Researcher: The target is a THAP4-like heme-binding beta-barrel domain-containing protein from an unclassified Colwellia, possibly just one domain of it: MDGLEFGPIASLVGTWEGDKGVDVAPGKTVPLVAPYFETIKVEVVGDVTNAGTQKLAILSYHQEVFRKADGKKFHDQIGYWIYDAATKEIHYTLSIPRAVTLMASGKLTASGAIKVSTDTEIGQSPFMQKNAKTTKFEMTVTVNGDSLRYAMTTHLDIYGKAFPHTDVNVLTRK

The starting minibinder has 79 residues: MTRDEYWEVQKNLSRGLAELMMSLAPDDDFDVKAVKEGDNIYFRVKTDSGTYYISSLGRIYDASNPEEYRAFLEELRRR

This is the structural model for those sequences.
């Protein structure tokens, strides 16, 4: 045993399904509230051999989100959960097909929630920078047994105006 | 209300929803509805444990608590 520790991210492993998702975005005269269902598959990747003196425990995830109104997929996201046992830091990466990629970092809070946010530049295409620039991503996640709950907000700047896009759900391990 | 005020309301509602969601019991189900009554815009969040309101200022009110529900209604009146 090499002492590879998954710490607080260990509980994330599994296939998660939830049908209580709510996507909240700015609407013209009232916020748009769009119900969704999703799957999130989280798998152990292990460690890496090229991280220098870091000892990182790594999970991969794939999130697929479907609009309840018509069953069509409207969001797809992949990335890693990364835990550094020496520093207790947690990193959450994501890449999405609309040409945005980022890393959000944080730690397990005293309340037992994982809280991560971005504090560096976010990778995004020139089109996205011009038309819907991502300025910040933040997420809080809790796992209790076979229940996973999250709230995440993607902060956009659309021609100088703040445009928060918040998603919340509770999922069950299958 | 003005466009700038509406944008601020949307930001407040988003923040309040995220806060409420993470305060619920791990297995508590929920349903969110945006309600517009004249110039008042708020969220009604029905959960297994009760109903909550999130006001245009992002404040969370537990409707099962009479004092909180009254405070929510008073905030709506002041808008």
């Amino acid at each position: 045993m090499d002492g590879l520790e998954f710490g607080p991210i260990a509980s994330l492993v599994g296939t998660w399904e939830g049908d209580k998702g709510v996507d909240v975005a700015p609407g013209k005269t009232v916020p748009l509230v769009a119900p969704y269902f999703e799957t999130i598959k989280v798998e152990v990747v292990g460690d890496v051999t090229n991280a220098g003196t870091q000892k990182l425990a790594i999970l991969s995830y794939h999130q697929e989100v479907f609009r309840k109104a018509d069953g069509k997929k409207f969001h797809d996201q992949i990335g890693y959960w990364i835990y550094d046992a020496a520093t207790k830091e947690i990193h959450y990466t994501l890449s999405i097909p609309r040409a945005v990629t980022l890393m959000a970092s944080g730690k397990l809070t005293a309340s037992g929630a994982i809280k991560v946010s971005t504090d560096t530049e976010i990778g995004q295409s020139p089109f996205m920078q011009k038309n819907a620039k991502t300025t910040k991503f933040e997420m809080t996640v809790t796992v209790n047994g076979d229940s996973l709950r999250y709230a995440m907000t993607t902060h956009l700047d659309i021609y100088g105006k703040a445009f928060p896009h918040t998603d919340v759900n509770v999922l069950t391990r299958k | 209300m003005t466009r700038d005020e509406y944008w601020e309301v949307q930001k407040n509602l988003s923040r309040g929803l995220a806060e409420l969601m993470m305060s619920l019991a791990p297995d508590d189900d929920f349903d969110v509805k945006a309600v517009k009554e004249g110039d008042n815009i708020y969220f009604r969040v029905k959960t297994d444990s009760g109903t909550y309101y999130i006001s245009s200022l992002g404040r969370i009110y537990d409707a099962s608590n009479p004092e909180e529900y009254r405070a929510f209604l008073e905030e709506l009146r002041r808008r």

Where do they meet?

Modeller: All structures and binding outcomes here are computed, not measured. The site spans several target strands and the loop from P26 to P31. The binder's first helix runs from that loop across the barrel, its following loop meets target R149, and its first two strands cover target V22, V24 and P31. Each mutant is compared with the reference, the best design so far.

Researcher: What does L13F+S14K do? In the helix, L13 grazes target P31, and S14 grazes target V24, P164 and T166.

Modeller: It ranks far worse, with no reliable placement on the target. The larger side chains may lack room.

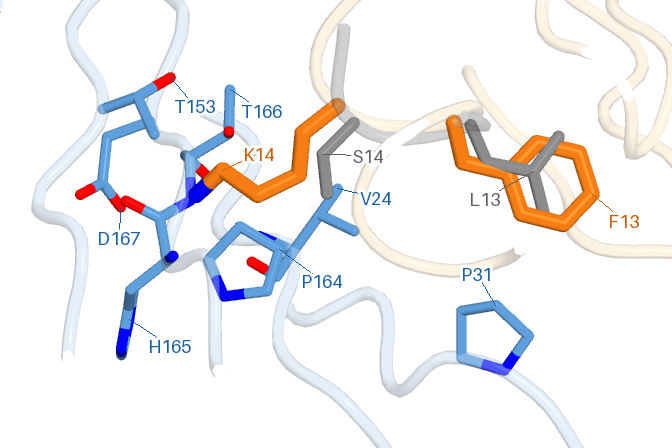
L13F+S14K laid onto the earlier pose, with old side chains gray, new ones orange and target residues, including P31, P164 and T166, blue. In every panel, a dashed line is a polar contact in that particular model; the text goes by what most predictions agree on, which may be fewer bonds.

Researcher: And Q10K+K11Y? Binder Q10 rests on target P26 and hydrogen-bonds to the G27 backbone, while binder K11 brushes target P164.

Modeller: This is a far poorer predicted binder. Its pose is uncertain, so neither swap can be singled out.

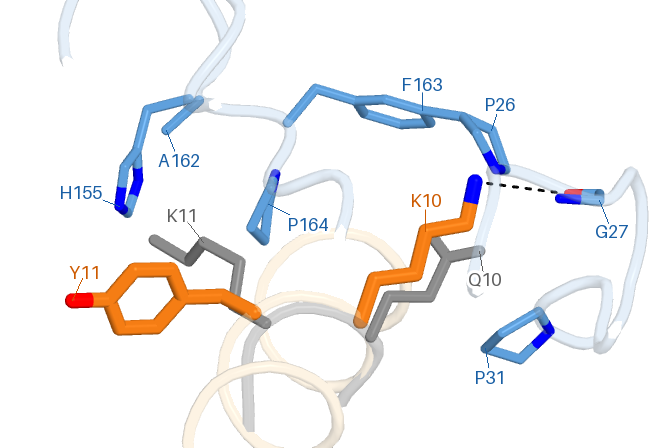
Q10K+K11Y beside target P26, G27 and P164.

Researcher: In the binder's loop, P26 and D28 both hydrogen-bond through their backbones to target R149, and P26 also meets target N144 and S147. What about P26V+D28Y?

Modeller: It is expected to hurt badly, and no convincing complex emerges. Proline and aspartate may help shape this loop.

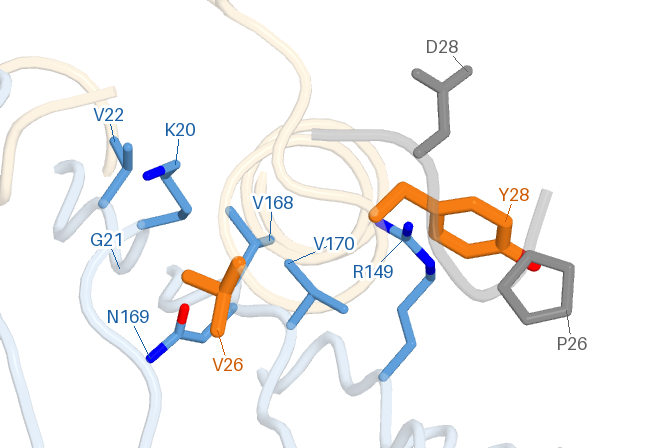
P26V+D28Y laid onto the earlier pose, near target K20, R149 and V170.

Researcher: K11W+F43H changes the lysine near target P164 and a second-strand phenylalanine lying against target V24 and P31. How does it fare?

Modeller: It ranks worse. W11 reaches target H155, A162 and P164, but H43 keeps only P31. Losing hydrophobic cover over V24 may outweigh the gain.

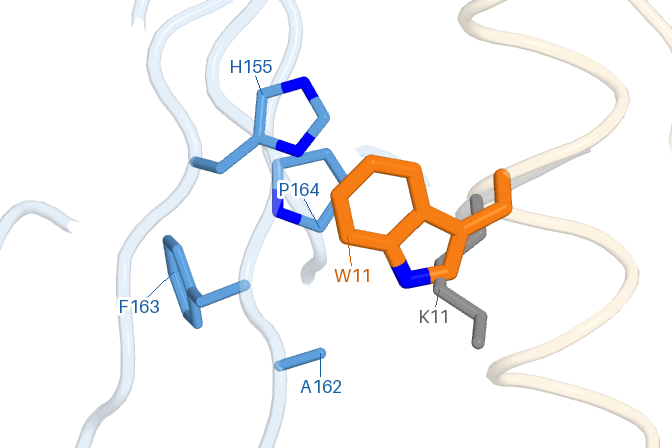
K11W with target H155, A162 and P164.

Researcher: What of Y6F+L17Q+I41D? Y6 lies along target G27 to V30, hydrogen-bonding to the backbone. L17 touches target V24 and V168, and I41 touches target P31.

Modeller: By the model, it is far less likely to bind, and it has no dependable pose. Removing a bonding hydroxyl and making hydrophobic contacts polar could each contribute.

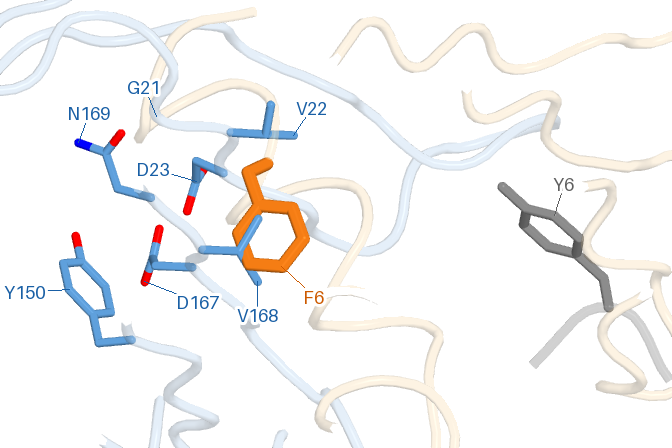
Y6F laid onto the earlier pose, with target V22, D167 and V168.

Researcher: And D29L+F30V+F43R? D29 touches target K20, first-strand F30 spreads over target K20, V22 and V168 to V170, and F43 covers target V24 and P31.

Modeller: It ranks far worse and cannot be placed reliably. One possible cause is arginine's charge against a nonpolar patch.

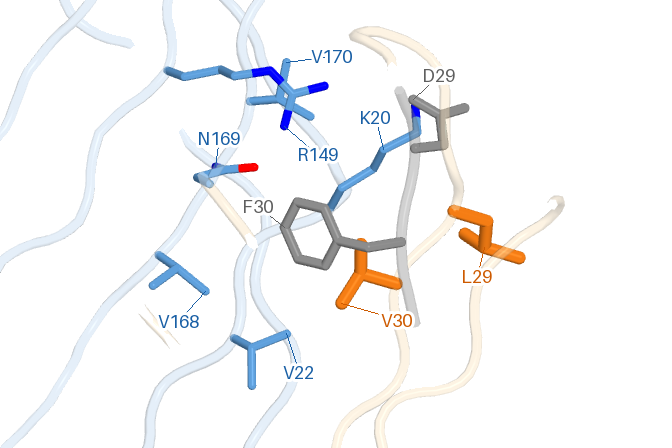
D29L+F30V near target K20, V22 and V170.

Researcher: What happens with Q10I, replacing the glutamine that bonds to the target's G27 backbone?

Modeller: It ranks about the same. I10 loses that bond but contacts target P26 and P31, so nonpolar packing may compensate. The starting design remains the reference.

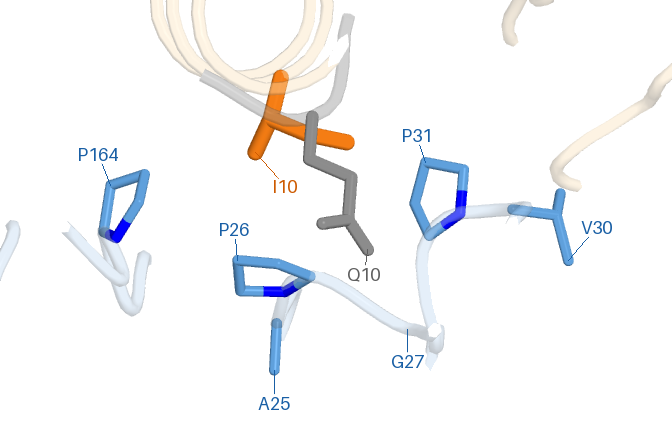
Q10I beside target P26, G27 and P31.

Researcher: How about A18Y+M22H+V32N? In the helix, A18 skims target A151 and M22 lies across target T140 to T142 and R149 to A151. Strand residue V32 meets target V22 and V33.

Modeller: That is a much poorer predicted binder, without a credible pose. Disturbing hydrophobic contacts on both helix and strand may be too much.

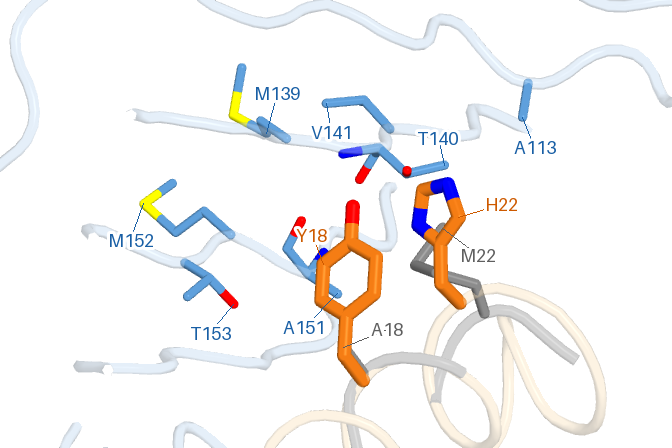
A18Y+M22H laid onto the earlier pose, near target T140, A151 and T153.

Researcher: R3I+F30Y removes a positive charge near target K161 and adds a hydroxyl to the ring over target K20 and V22. What follows?

Modeller: The ranking is essentially unchanged. I3 makes no lasting contact, while Y30 bonds to the target's K20 backbone but leaves V168 and N169. Gains and losses may cancel.

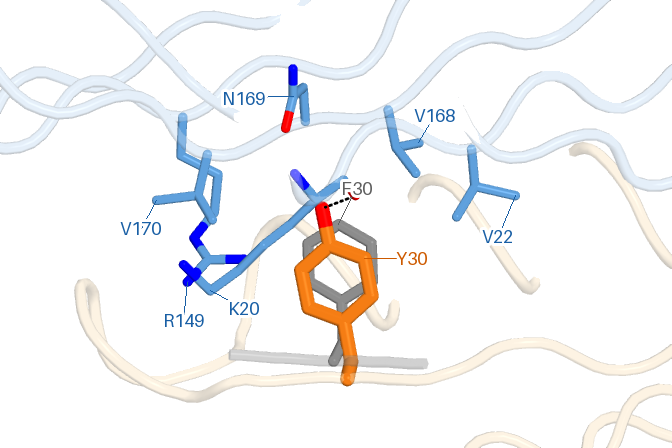
F30Y with target K20, V22 and V170.

Researcher: And A18M, at the alanine just reaching target A151?

Modeller: It is expected to hurt. M18 contacts target E138, A151 and M152, but binder M21, M22 and F30 lose target R149, Y150 and V22, respectively. Methionine may nudge its neighbours out of place.

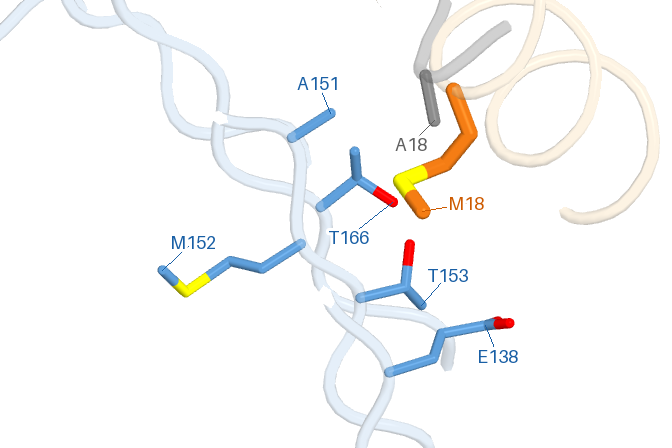
A18M beside target E138, A151 and M152.

Researcher: What does F30V do alone, removing the ring over target K20, V22 and V168 to V170?

Modeller: It ranks better and becomes the reference. The valine only brushes the target, but binder D4 gains a salt bridge to target K161, and binder R3 no longer sits near that like charge. Perhaps the binder settles differently. This also suggests that D29L+F30V+F43R suffers from its other swaps or their combination.

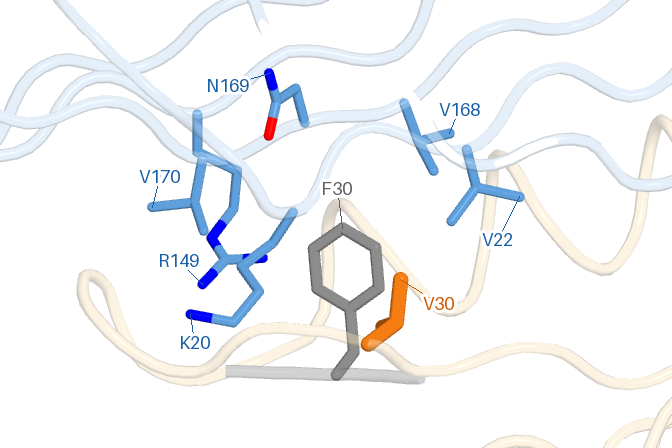
F30V near target K20, V22 and V168.

Researcher: On that background, what about Y6F+Q10N+L17V? Y6 and Q10 hydrogen-bond to the target loop's backbone, and L17 touches target V168.

Modeller: The mutant is less likely to bind, by the model. F6 and N10 still touch the loop but lose those bonds, and V17 only grazes target V24. Any of these losses could matter.

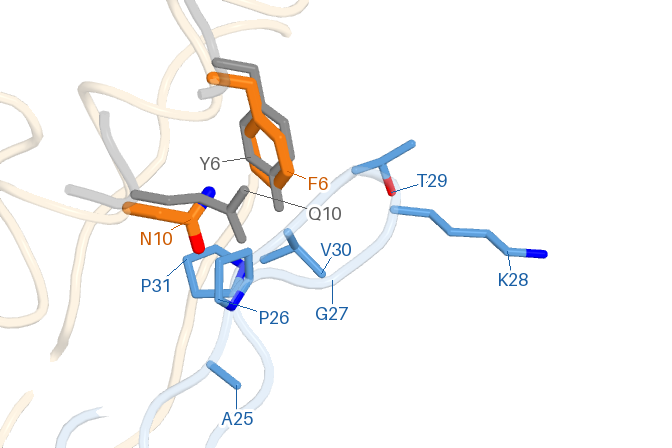
Y6F+Q10N along target P26 to P31.

Researcher: And A18H+V30H? Both old residues make only light contact, A18 with target A151, T153, T166 and V168, and binder V30 with target K20, V22 and V168.

Modeller: This is a better predicted binder, and both swaps carry forward. H18 hydrogen-bonds to the target backbone at V22 and T166 and lies against V24, D167 and V168. H30 touches target K20 and bonds to its backbone. Histidine's mix of ring and polar atoms may suit these exposed backbone groups, though neither swap is isolated.

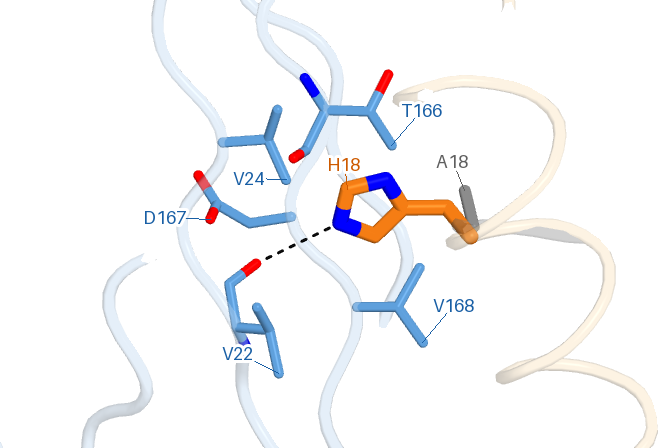
A18H with target V22, T166 and V168, the old binder laid onto the new pose.

Researcher: Binder D28 now just skims target K20. What does D28V change?

Modeller: It ranks about level, so the reference stays. V28 bonds to target R149 through its backbone, which needs no particular side chain. Binder S14 gains bonds to target P164 and T166 while binder D4 loses its salt bridge, possibly an even trade.

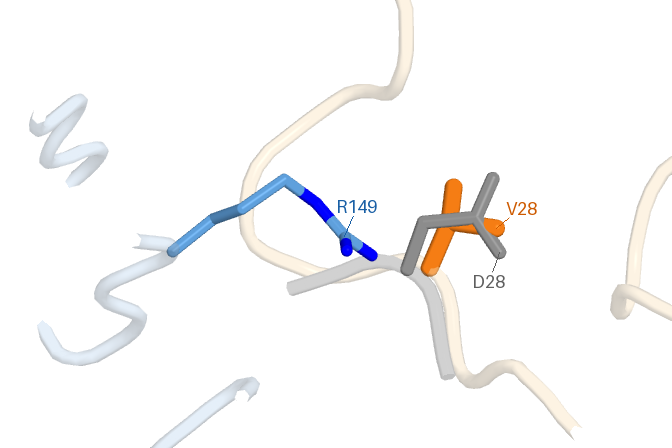
D28V with target R149, the old binder laid onto the new pose.

Researcher: What about P26A+D28V, also replacing the binder proline that now grazes target K20, R149 and V170?

Modeller: Predicted binding hardly changes. A26 meets target T142 to N144, S147 and L148, and V28 again bonds to target R149. Proline seems dispensable in this background.

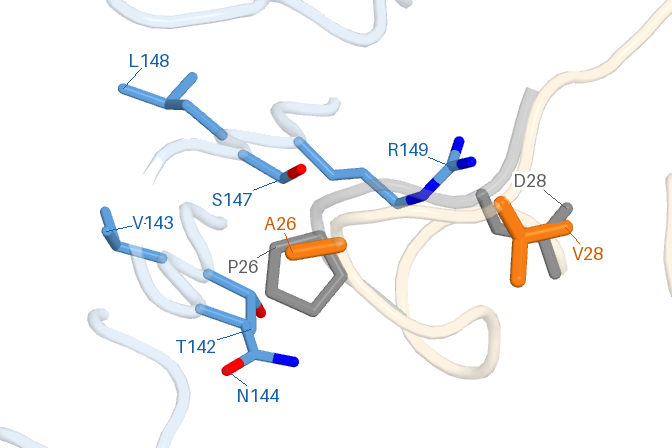
P26A+D28V with target N144, S147 and R149, the old binder laid onto the new pose.

Researcher: And D4S+A25I? D4 pairs with target K161, and loop residue A25 brushes target R149.

Modeller: It ranks far worse. S4 has no persistent contact, while I25 makes a backbone bond to target R149. The D28V mutants lose the same salt bridge without penalty, so isoleucine's bulk may matter, but the contacts leave the drop unexplained.

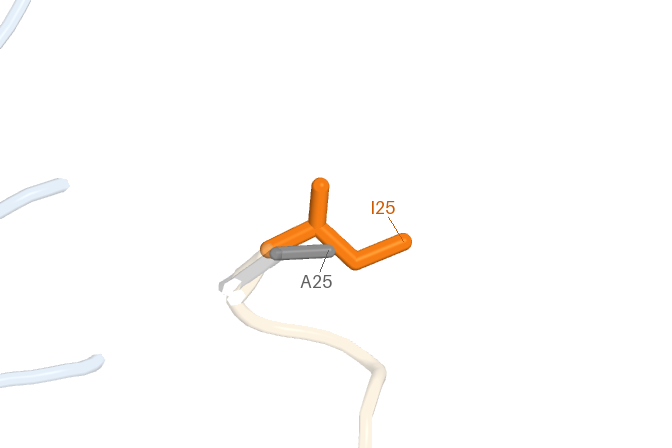
A25I, the old binder laid onto the new pose, with no target residue near enough to draw.

Researcher: How does H30N fare, given that the histidine rests against target K20 and bonds to its backbone?

Modeller: It is expected to hurt greatly. N30 keeps the bond but loses the packing, and distant binder Y6 and W7 lose bonds to target T29 and A162. Histidine may help hold the overall pose in this background.

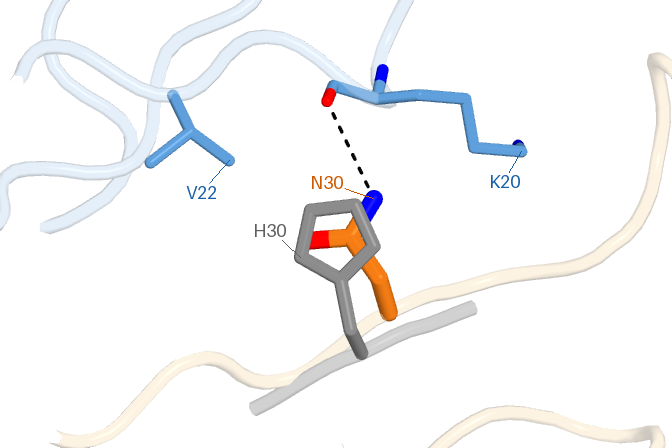
H30N beside target K20 and V22.

Researcher: What about E19L+M22A+D29N? Helix residue E19 has no stable contact, M22 touches target R149 and V168, and D29 pairs with target K20 but sits near the negative target D19.

Modeller: It ranks better and becomes the reference. L19 stays off the target, A22 touches target T140, and N29 rests against target K20. Binder S14 gains bonds to target P164 and T166. Relieved repulsion or a closer-fitting helix could explain it, but the swaps cannot be separated.

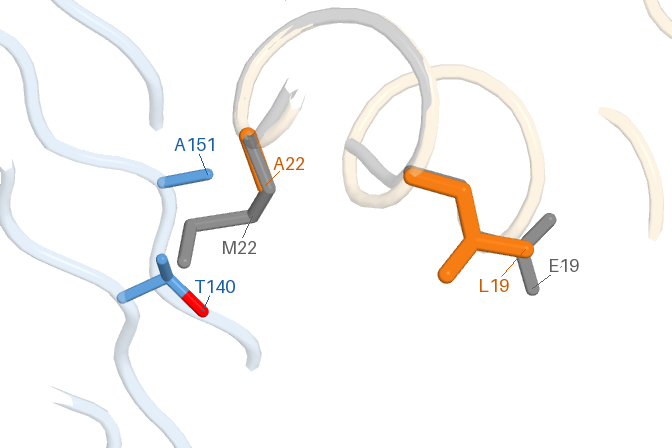
E19L+M22A with target T140 and A151, the old binder laid onto the new pose.

Researcher: Which design is best overall?

Modeller: That one, which is A18H+E19L+M22A+D29N+F30H relative to the start. It is a far better predicted binder, with a confidently modelled interface: MTRDEYWEVQKNLSRGLHLLMASLAPDDNHDVKAVKEGDNIYFRVKTDSGTYYISSLGRIYDASNPEEYRAFLEELRRR

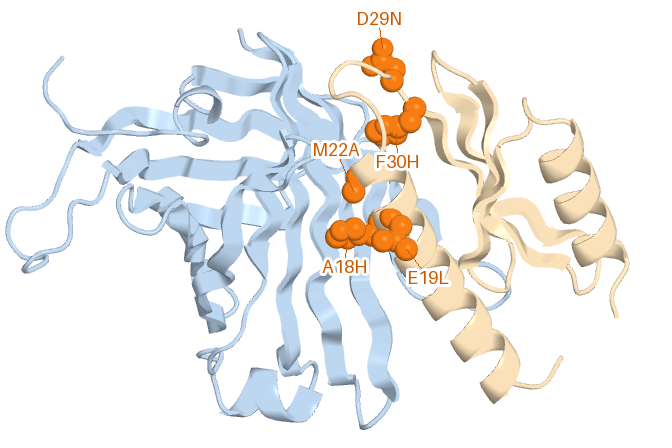
The final complex, with the target pale blue, the binder pale orange and side chains differing from the start as orange spheres.

Researcher: So what does this target want from a binder?

Modeller: The predictions favor a helix that combines packing with hydrogen bonds to the target backbone. Binder Y6 offers a ring and hydroxyl to the target's P26 to P31 loop, alongside glutamine or isoleucine at binder position 10. Aromatic W7 meets target K161 to F163, and small, polar S14 bonds to target P164 and T166. Hydrophobic binder L17, M21, V32 and F43 cover the target's valines and P31, while the binder's loop presents its backbone to target R149.

They also favor histidines together at binder positions 18 and 30, and small A22 and neutral N29 in combination with L19. H30 bonds to target K20 and R149. H18 ends up bonding to target T153 beside E138 and A151, so its exact partners are less certain.

The predictions argue against asparagine at binder position 30 and methionine at 18. On the weaker evidence of combined swaps, they also disfavor bulk at 13, 14 and 25, removing the Y6 hydroxyl, and polar residues at 17, 32, 41 and 43.